The target is ribosomal RNA large subunit methyltransferase H, a bacterial enzyme: MKLHVISVGRLREAYFKAACDEYASRIRHYLPLEELEVPSATGDIGNGSGHGALRVEGESILRQVPKSSKLIAMDVRGERFTSEQVSQLLQAEMSASTQHLVFAIGGAWGLSPQLLETANLRLSLSSMTFPHELARLVLLEQIYRALTIWRGLPYHK

The starting design is a 76-residue minibinder: GREERIRRILEEMEATRDLLRLVREVLRAFQREYRELRRRGDNGRKAREVKFSIEILRSIIRYYQRYLRRLERALQ

Co-folded model of the target and the binder:
Amino acid sequence: MKLHVISVGRLREAYFKAACDEYASRIRHYLPLEELEVPSATGDIGNGSGHGALRVEGESILRQVPKSSKLIAMDVRGERFTSEQVSQLLQAEMSASTQHLVFAIGGAWGLSPQLLETANLRLSLSSMTFPHELARLVLLEQIYRALTIWRGLPYHK
Amino acid sequence: GREERIRRILEEMEATRDLLRLVREVLRAFQREYRELRRRGDNGRKAREVKFSIEILRSIIRYYQRYLRRLERALQ
């Protein structure tokens, strides 16, 4: 199974990039991981309506989703999972021989309705929104933590 | 054997300390932003979001501090 994290926009602050890169490196000890950034349709300005930017961003994400994927949309209104439930999710998809497990993170306006409707699961990181650079860090940490729960530490194998 | 297990535990402890350093740097950036918002008297949605982000980052740090202590105990 290959993991994919598809995010709108890029990490601007060096400390976010460093922390996210470390978690991604740790995840890669367990599973292949691809990280993709799609362009923000309006940047982080947010002056227009959300609908045009959301549609463009959603289409850009969906074009990057491999065929035969399970798509997980990161959504504040989604289902809250514990770290053990995230671990059980990863285990279930591996047992089902899922080829691609894809996590999508929206920009300032969230994810498009089309993408949310297409997703196999809507997953919440918290009851409140994060700045989306932090949302990316939190997602990578949760994936790593779930993998350590599933397999234990890399040295225990 | 025992020597290989100890070496692997020590390597994971070092990697965990490096991870904590990076996450603490992120936390400090959010704490600075929160102090700035409070200094300006801003108690709106942004201030609440930053405060919640601090709580999440502290929770992550506490998890890996406990993990580090478990690794330390495992060196026996």

The site combines helices and loops of the target. The binder's first helix lies along the stretch from Tyr15 to Arg26, while its second runs past the Ser126 to Pro131 loop, along Leu134 to Arg145 and out to Tyr155. Every structure and every effect on binding here comes from a predictive model, with nothing measured at the bench. Each mutant is built on, and compared with, the best design so far, which we call the incumbent.

We begin with L19F, and predicted affinity is lower. The binder's Leu19, in the first helix, rests against the target's Glu22, Tyr23 and Arg26. With phenylalanine there, the model cannot place the binder reliably, perhaps because a rigid ring fits this space poorly.

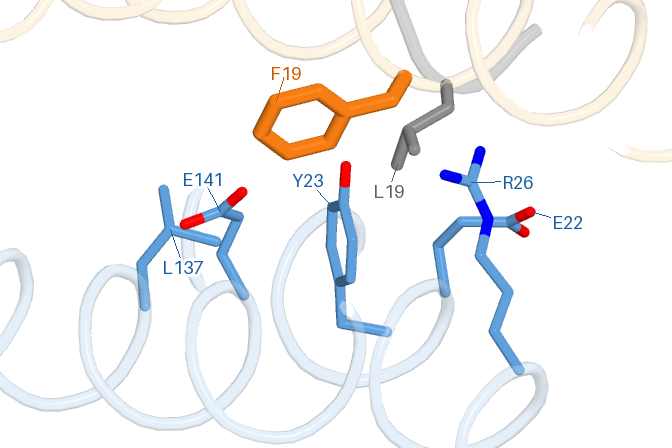
L19F beside the target's Glu22, Tyr23 and Arg26, with the old side chain gray, the new one orange and target residues blue. In every panel, a dashed line is a polar contact in that particular model; the text follows the consensus of the predictions, so the two can differ.

F52T, in the second helix, leaves computed binding about level. The binder's Phe52 covers the target's Ser126, Met128 and Phe130, whereas threonine reaches only Met128. Farther along, the binder's Leu71 picks up the target's Pro154. The large ring seems dispensable, though the incumbent keeps it.

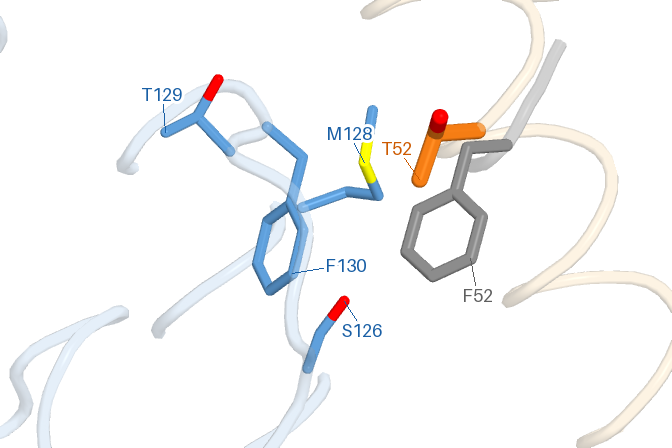
F52T at the target's Ser126, Met128, Thr129 and Phe130.

R48K also makes little difference to the prediction. The binder's Arg48 has no lasting contact with the target, and lysine, with the same charge, merely grazes the target's Met128.

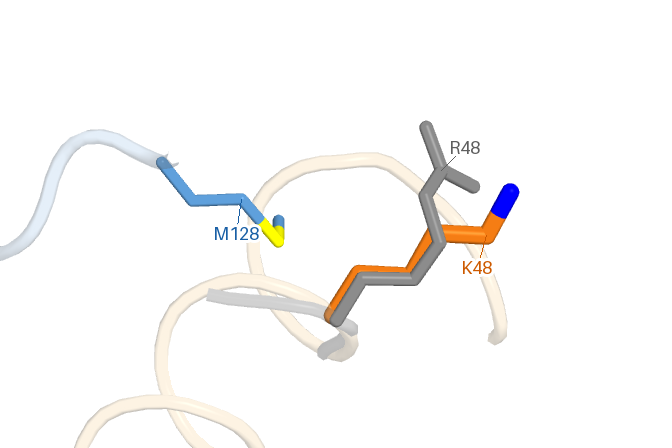
R48K near the target's Met128.

The pair F30Y and I56M comes out behind in the prediction, with no dependable placement. The binder's Phe30 normally nestles among the target's Phe16, Pro131 and Leu134, while its Ile56 just brushes the target's Val138. A hydroxyl could be unwelcome in that nonpolar patch, but either replacement might be responsible.

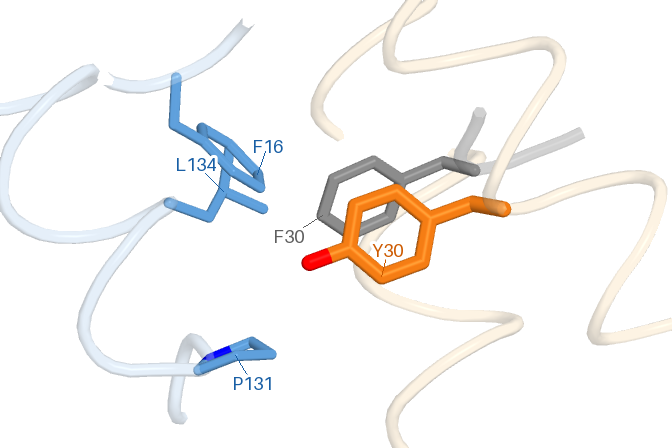
F30Y among the target's Phe16, Pro131 and Leu134.

Combining L19Y with Y63W gives a predicted loss. The binder's Tyr63 ordinarily leans on the target's Arg145, but this mutant yields no trustworthy complex to inspect. Having seen phenylalanine at 19, we may suspect the ring there, although the two replacements are not separated.

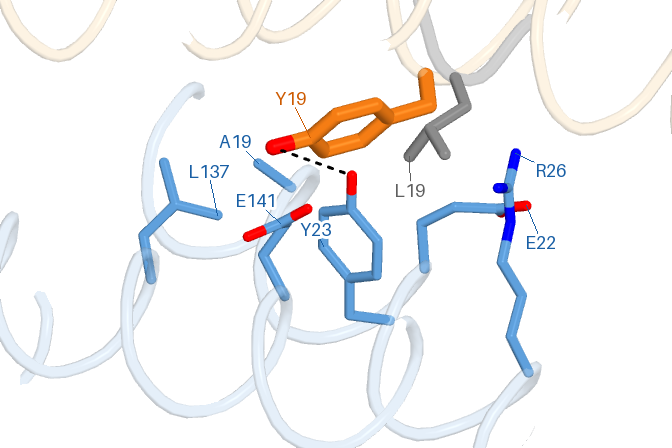
L19Y with the target's Glu22, Tyr23 and Arg26.

With Y64R, predicted affinity is much higher. The binder's Tyr64, in the second helix, lies against the target's Tyr23, Glu141 and Tyr144 and hydrogen-bonds to Glu141. Arginine gives up Tyr23, stays against Tyr144 and forms a salt bridge with Glu141. That charge pairing plausibly outweighs having the target's positive Arg145 nearby.

The first helix adjusts too. The binder's Leu19 trades the target's Arg26 for Tyr144, its Ala15 exchanges a backbone hydrogen bond to Arg26 for side-chain contact, and its Asp18 comes near the target's likewise negative Glu22. This mutant becomes the incumbent.

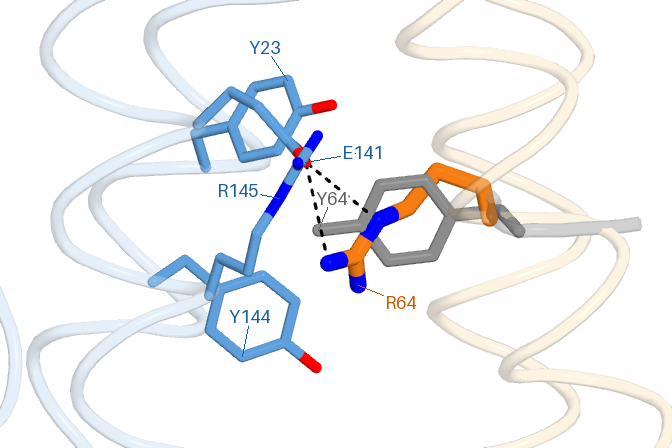
Y64R amid the target's Tyr23, Glu141, Tyr144 and Arg145.

Next is E12Q, and computed binding hardly moves. In the incumbent, the binder's Glu12 makes a salt bridge to the target's Arg26 and a hydrogen bond to Tyr144. Neutral glutamine loses the bridge, but hydrogen-bonds to the target's Tyr30 and Tyr144 and touches Leu153. Those contacts may compensate for the charge. We keep glutamate.

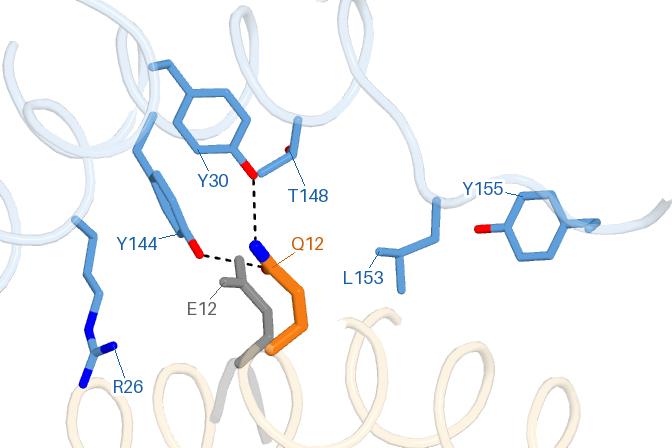
E12Q with the target's Arg26, Tyr30, Tyr144 and Leu153.

F30L brings a large predicted loss. Where the binder's phenylalanine meets the target's Phe16, Pro131 and Leu134, leucine only skims Tyr15. The binder's neighbouring Val26 also loses the target's Leu137. Being hydrophobic is apparently not enough, and this patch seems to need the reach and flat face of phenylalanine.

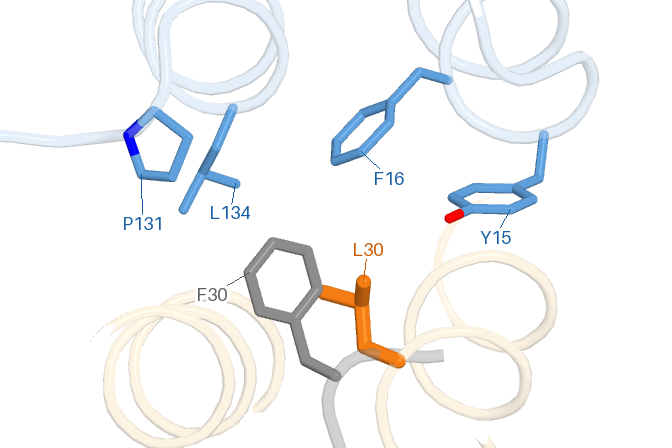
F30L near the target's Tyr15, Phe16, Pro131 and Leu134.

For L19H, computed binding goes down sharply. The binder's Leu19 now sits against the target's Glu22, Tyr23 and Tyr144, and histidine leaves the model unsure where the binder belongs. Like phenylalanine and tyrosine, it puts a flat ring where a branched aliphatic side chain appears to fit better.

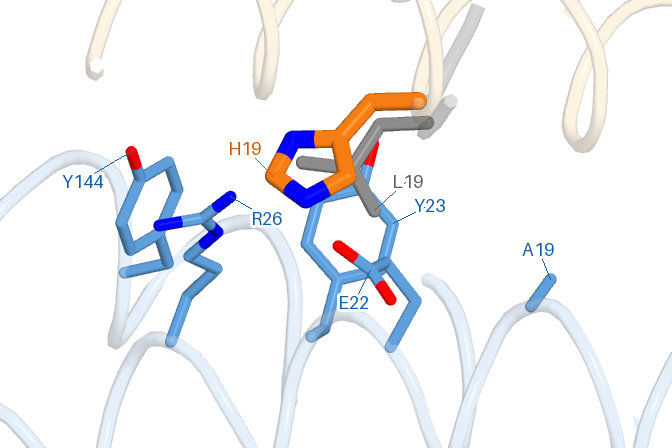
L19H beside the target's Glu22, Tyr23 and Tyr144.

E12D together with R64A falls far behind in the prediction. The shorter aspartate scarcely reaches the target's Arg26 and loses the hydrogen bond to Tyr144, while alanine makes no stable contact. Both salt bridges are gone and the binder shifts, so we cannot divide the cost between the replacements.

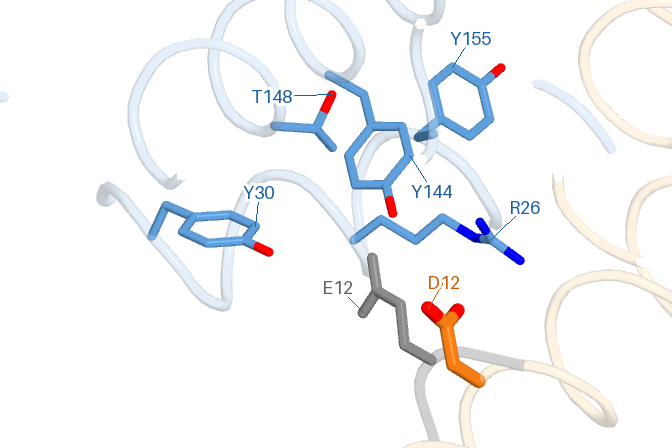
E12D near the target's Arg26, Tyr30 and Tyr144.

With R64M alone, predicted affinity is far lower. Methionine is long and flexible but uncharged, so the bridge to the target's Glu141 disappears, and it only brushes Tyr23 and Tyr155. The binder's Leu19 loses the target's Tyr144 as well. This suggests that arginine's charged tip matters, beyond its length.

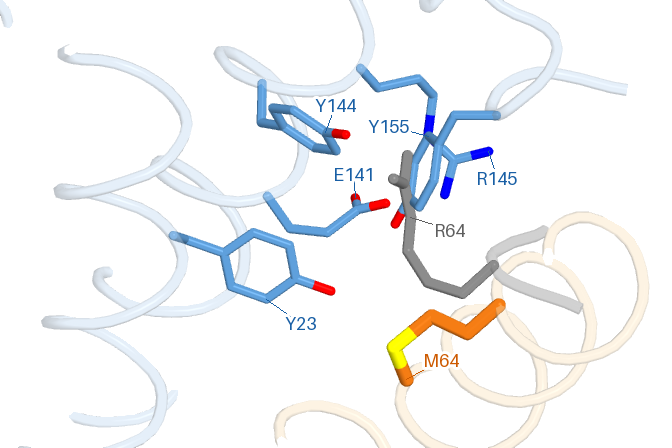
R64M among the target's Tyr23, Glu141, Tyr144 and Tyr155.

A15G is essentially a tie in the prediction. The methyl group of the binder's Ala15 rests on the target's Arg26, and glycine barely meets Arg26 or Glu22. That small contact seems to contribute little, and alanine stays.

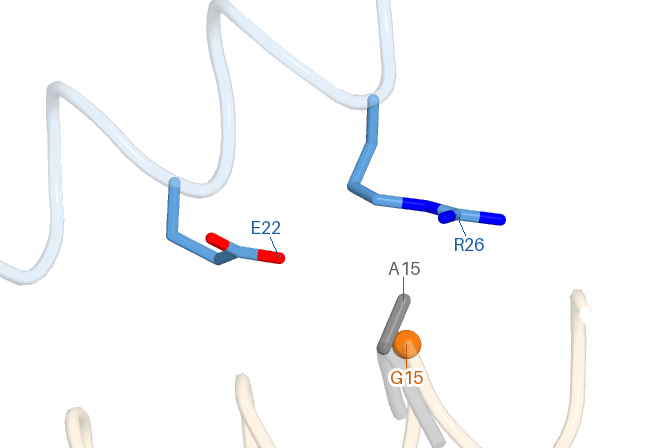
A15G beside the target's Glu22 and Arg26.

Computed binding drops steeply with L57F. The binder's Leu57, in the second helix, sits on the target's Leu134. Phenylalanine instead meets Leu137 and Val138, and the binder adopts a different orientation. The ring is probably too bulky for the original arrangement.

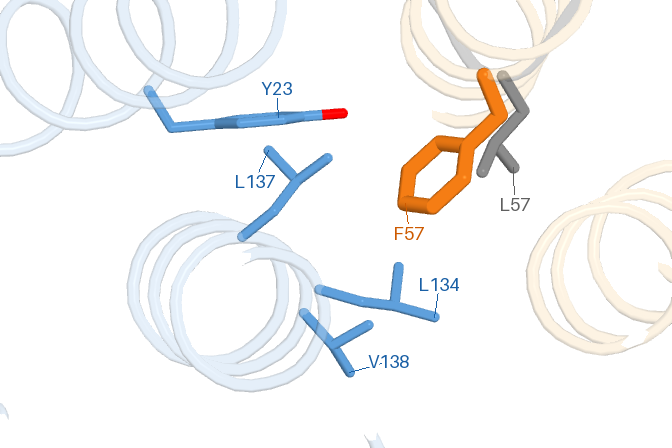
L57F with the target's Leu134, Leu137 and Val138, the old binder laid onto the new pose.

The mutant carrying R5L and E12Y shows a heavy predicted loss, and the model settles on no credible complex. The binder's Arg5 has no regular target partner, whereas its Glu12 engages the target's Arg26 and Tyr144. That makes the bulky tyrosine the likelier cause, without proving it.

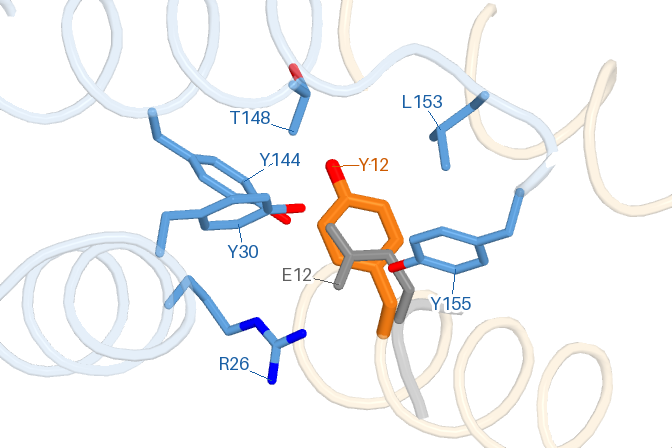
E12Y near the target's Arg26, Tyr30 and Tyr144, the mutant laid onto the earlier design's pose.

Y63L with R64V comes out far behind in the prediction. Leucine leaves the target's Arg145 for Tyr155 and His156, and valine makes only glancing contact with Tyr23 and Tyr155. Losing the bridge to Glu141 could account for this, as with methionine, but the leucine's share is unknown.

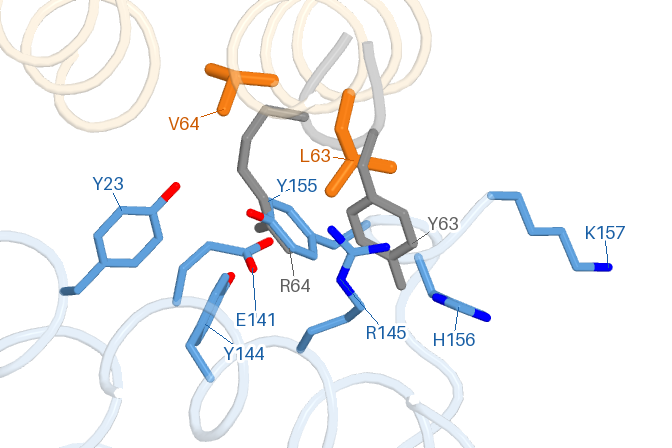
Y63L and R64V with the target's Glu141, Arg145, Tyr155 and His156.

After A74V, predicted affinity is much the same. The binder's Ala74, near the end of the second helix, touches the target's Pro154, and valine does so only faintly. Extra bulk seems to offer nothing at this edge.

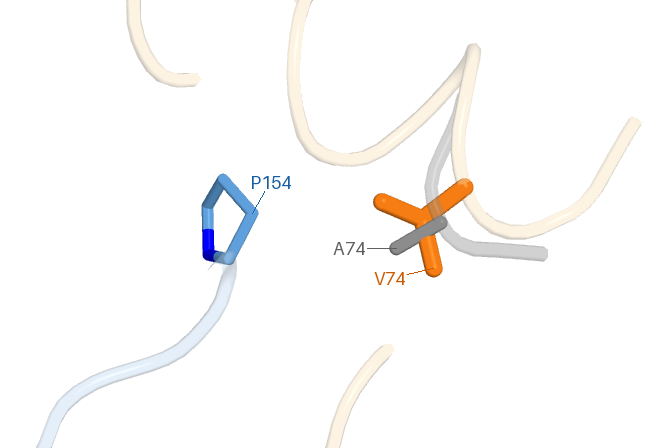
A74V next to the target's Pro154.

Pairing E12M with V26L sends computed binding far down, leaving no reliable placement. Methionine cannot reproduce the polar bonds of the binder's Glu12. Leucine may crowd the space that the binder's Val26 occupies among the target's Tyr15, Phe16 and Leu137. Either or both could be at work.

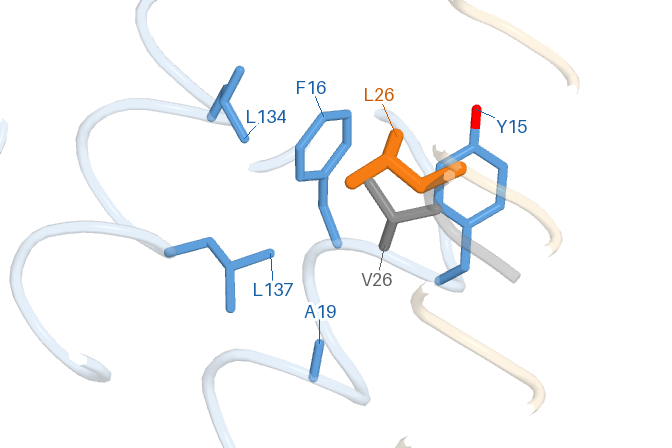
V26L among the target's Tyr15, Phe16 and Leu137.

Y63W with R70Y gives a predicted gain. Tryptophan keeps the contact with the target's Arg145, offering a broader ring to that positive side chain. The binder's Arg70 only grazes the target's Leu153, but tyrosine lies against Pro154 and Tyr155. The binder's Glu12 also gains a hydrogen bond to the target's Tyr30.

Both rings may help, and neither is tested alone. Tryptophan is at least tolerated here, which strengthens our suspicion of L19Y in the earlier pairing. This mutant is the new incumbent.

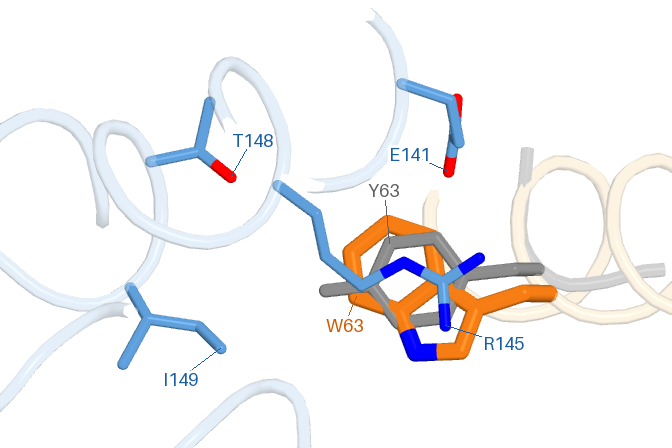
Y63W beside the target's Glu141, Arg145 and Thr148.

A15I comes out even in the prediction. Isoleucine keeps alanine's contact with the target's Arg26 and adds Tyr144, while the binder's Glu12 loses its bond to the target's Tyr30. As with glycine, size seems to matter little here, so the incumbent stands.

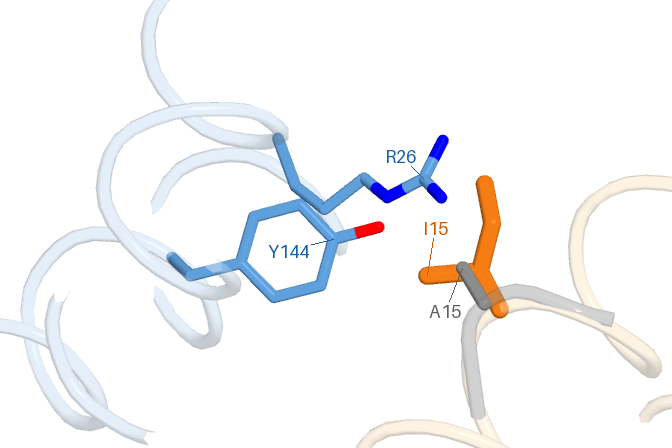
A15I against the target's Arg26 and Tyr144.

The best design overall therefore carries Y64R, Y63W and R70Y. Its modelled interface is confident, and its predicted affinity is far higher than that of the starting design.

Here is its sequence: GREERIRRILEEMEATRDLLRLVREVLRAFQREYRELRRRGDNGRKAREVKFSIEILRSIIRWRQRYLRYLERALQ

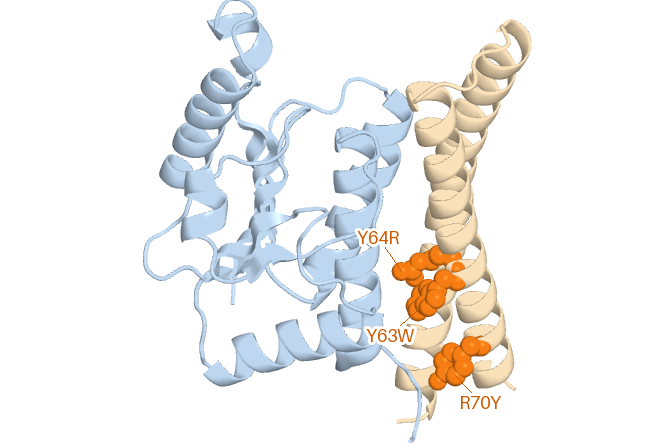
The final complex, with the target pale blue, the binder pale orange and the side chains changed by Y63W, Y64R and R70Y as orange spheres.

So what does this target want? The predictions favor arginine at binder position 64, paired with the target's Glu141, and a closely fitted hydrophobic face. That means leucine at 19 against the target's Tyr23 and Tyr144, phenylalanine at 30 against Phe16, Pro131 and Leu134, and leucine at 57 on Leu134. They also favor tryptophan at 63 and tyrosine at 70 as a pair, facing the target's Arg145 and its Pro154 and Tyr155. Glutamate or glutamine suits binder position 12, and valine is the cautious choice at 26.

Binder positions 15, 48, 52 and 74 tolerate the replacements tried, without a predicted gain. What the predictions warn against is putting rings at 19 or 57, shrinking Phe30 to leucine, or giving up the positive charge at 64.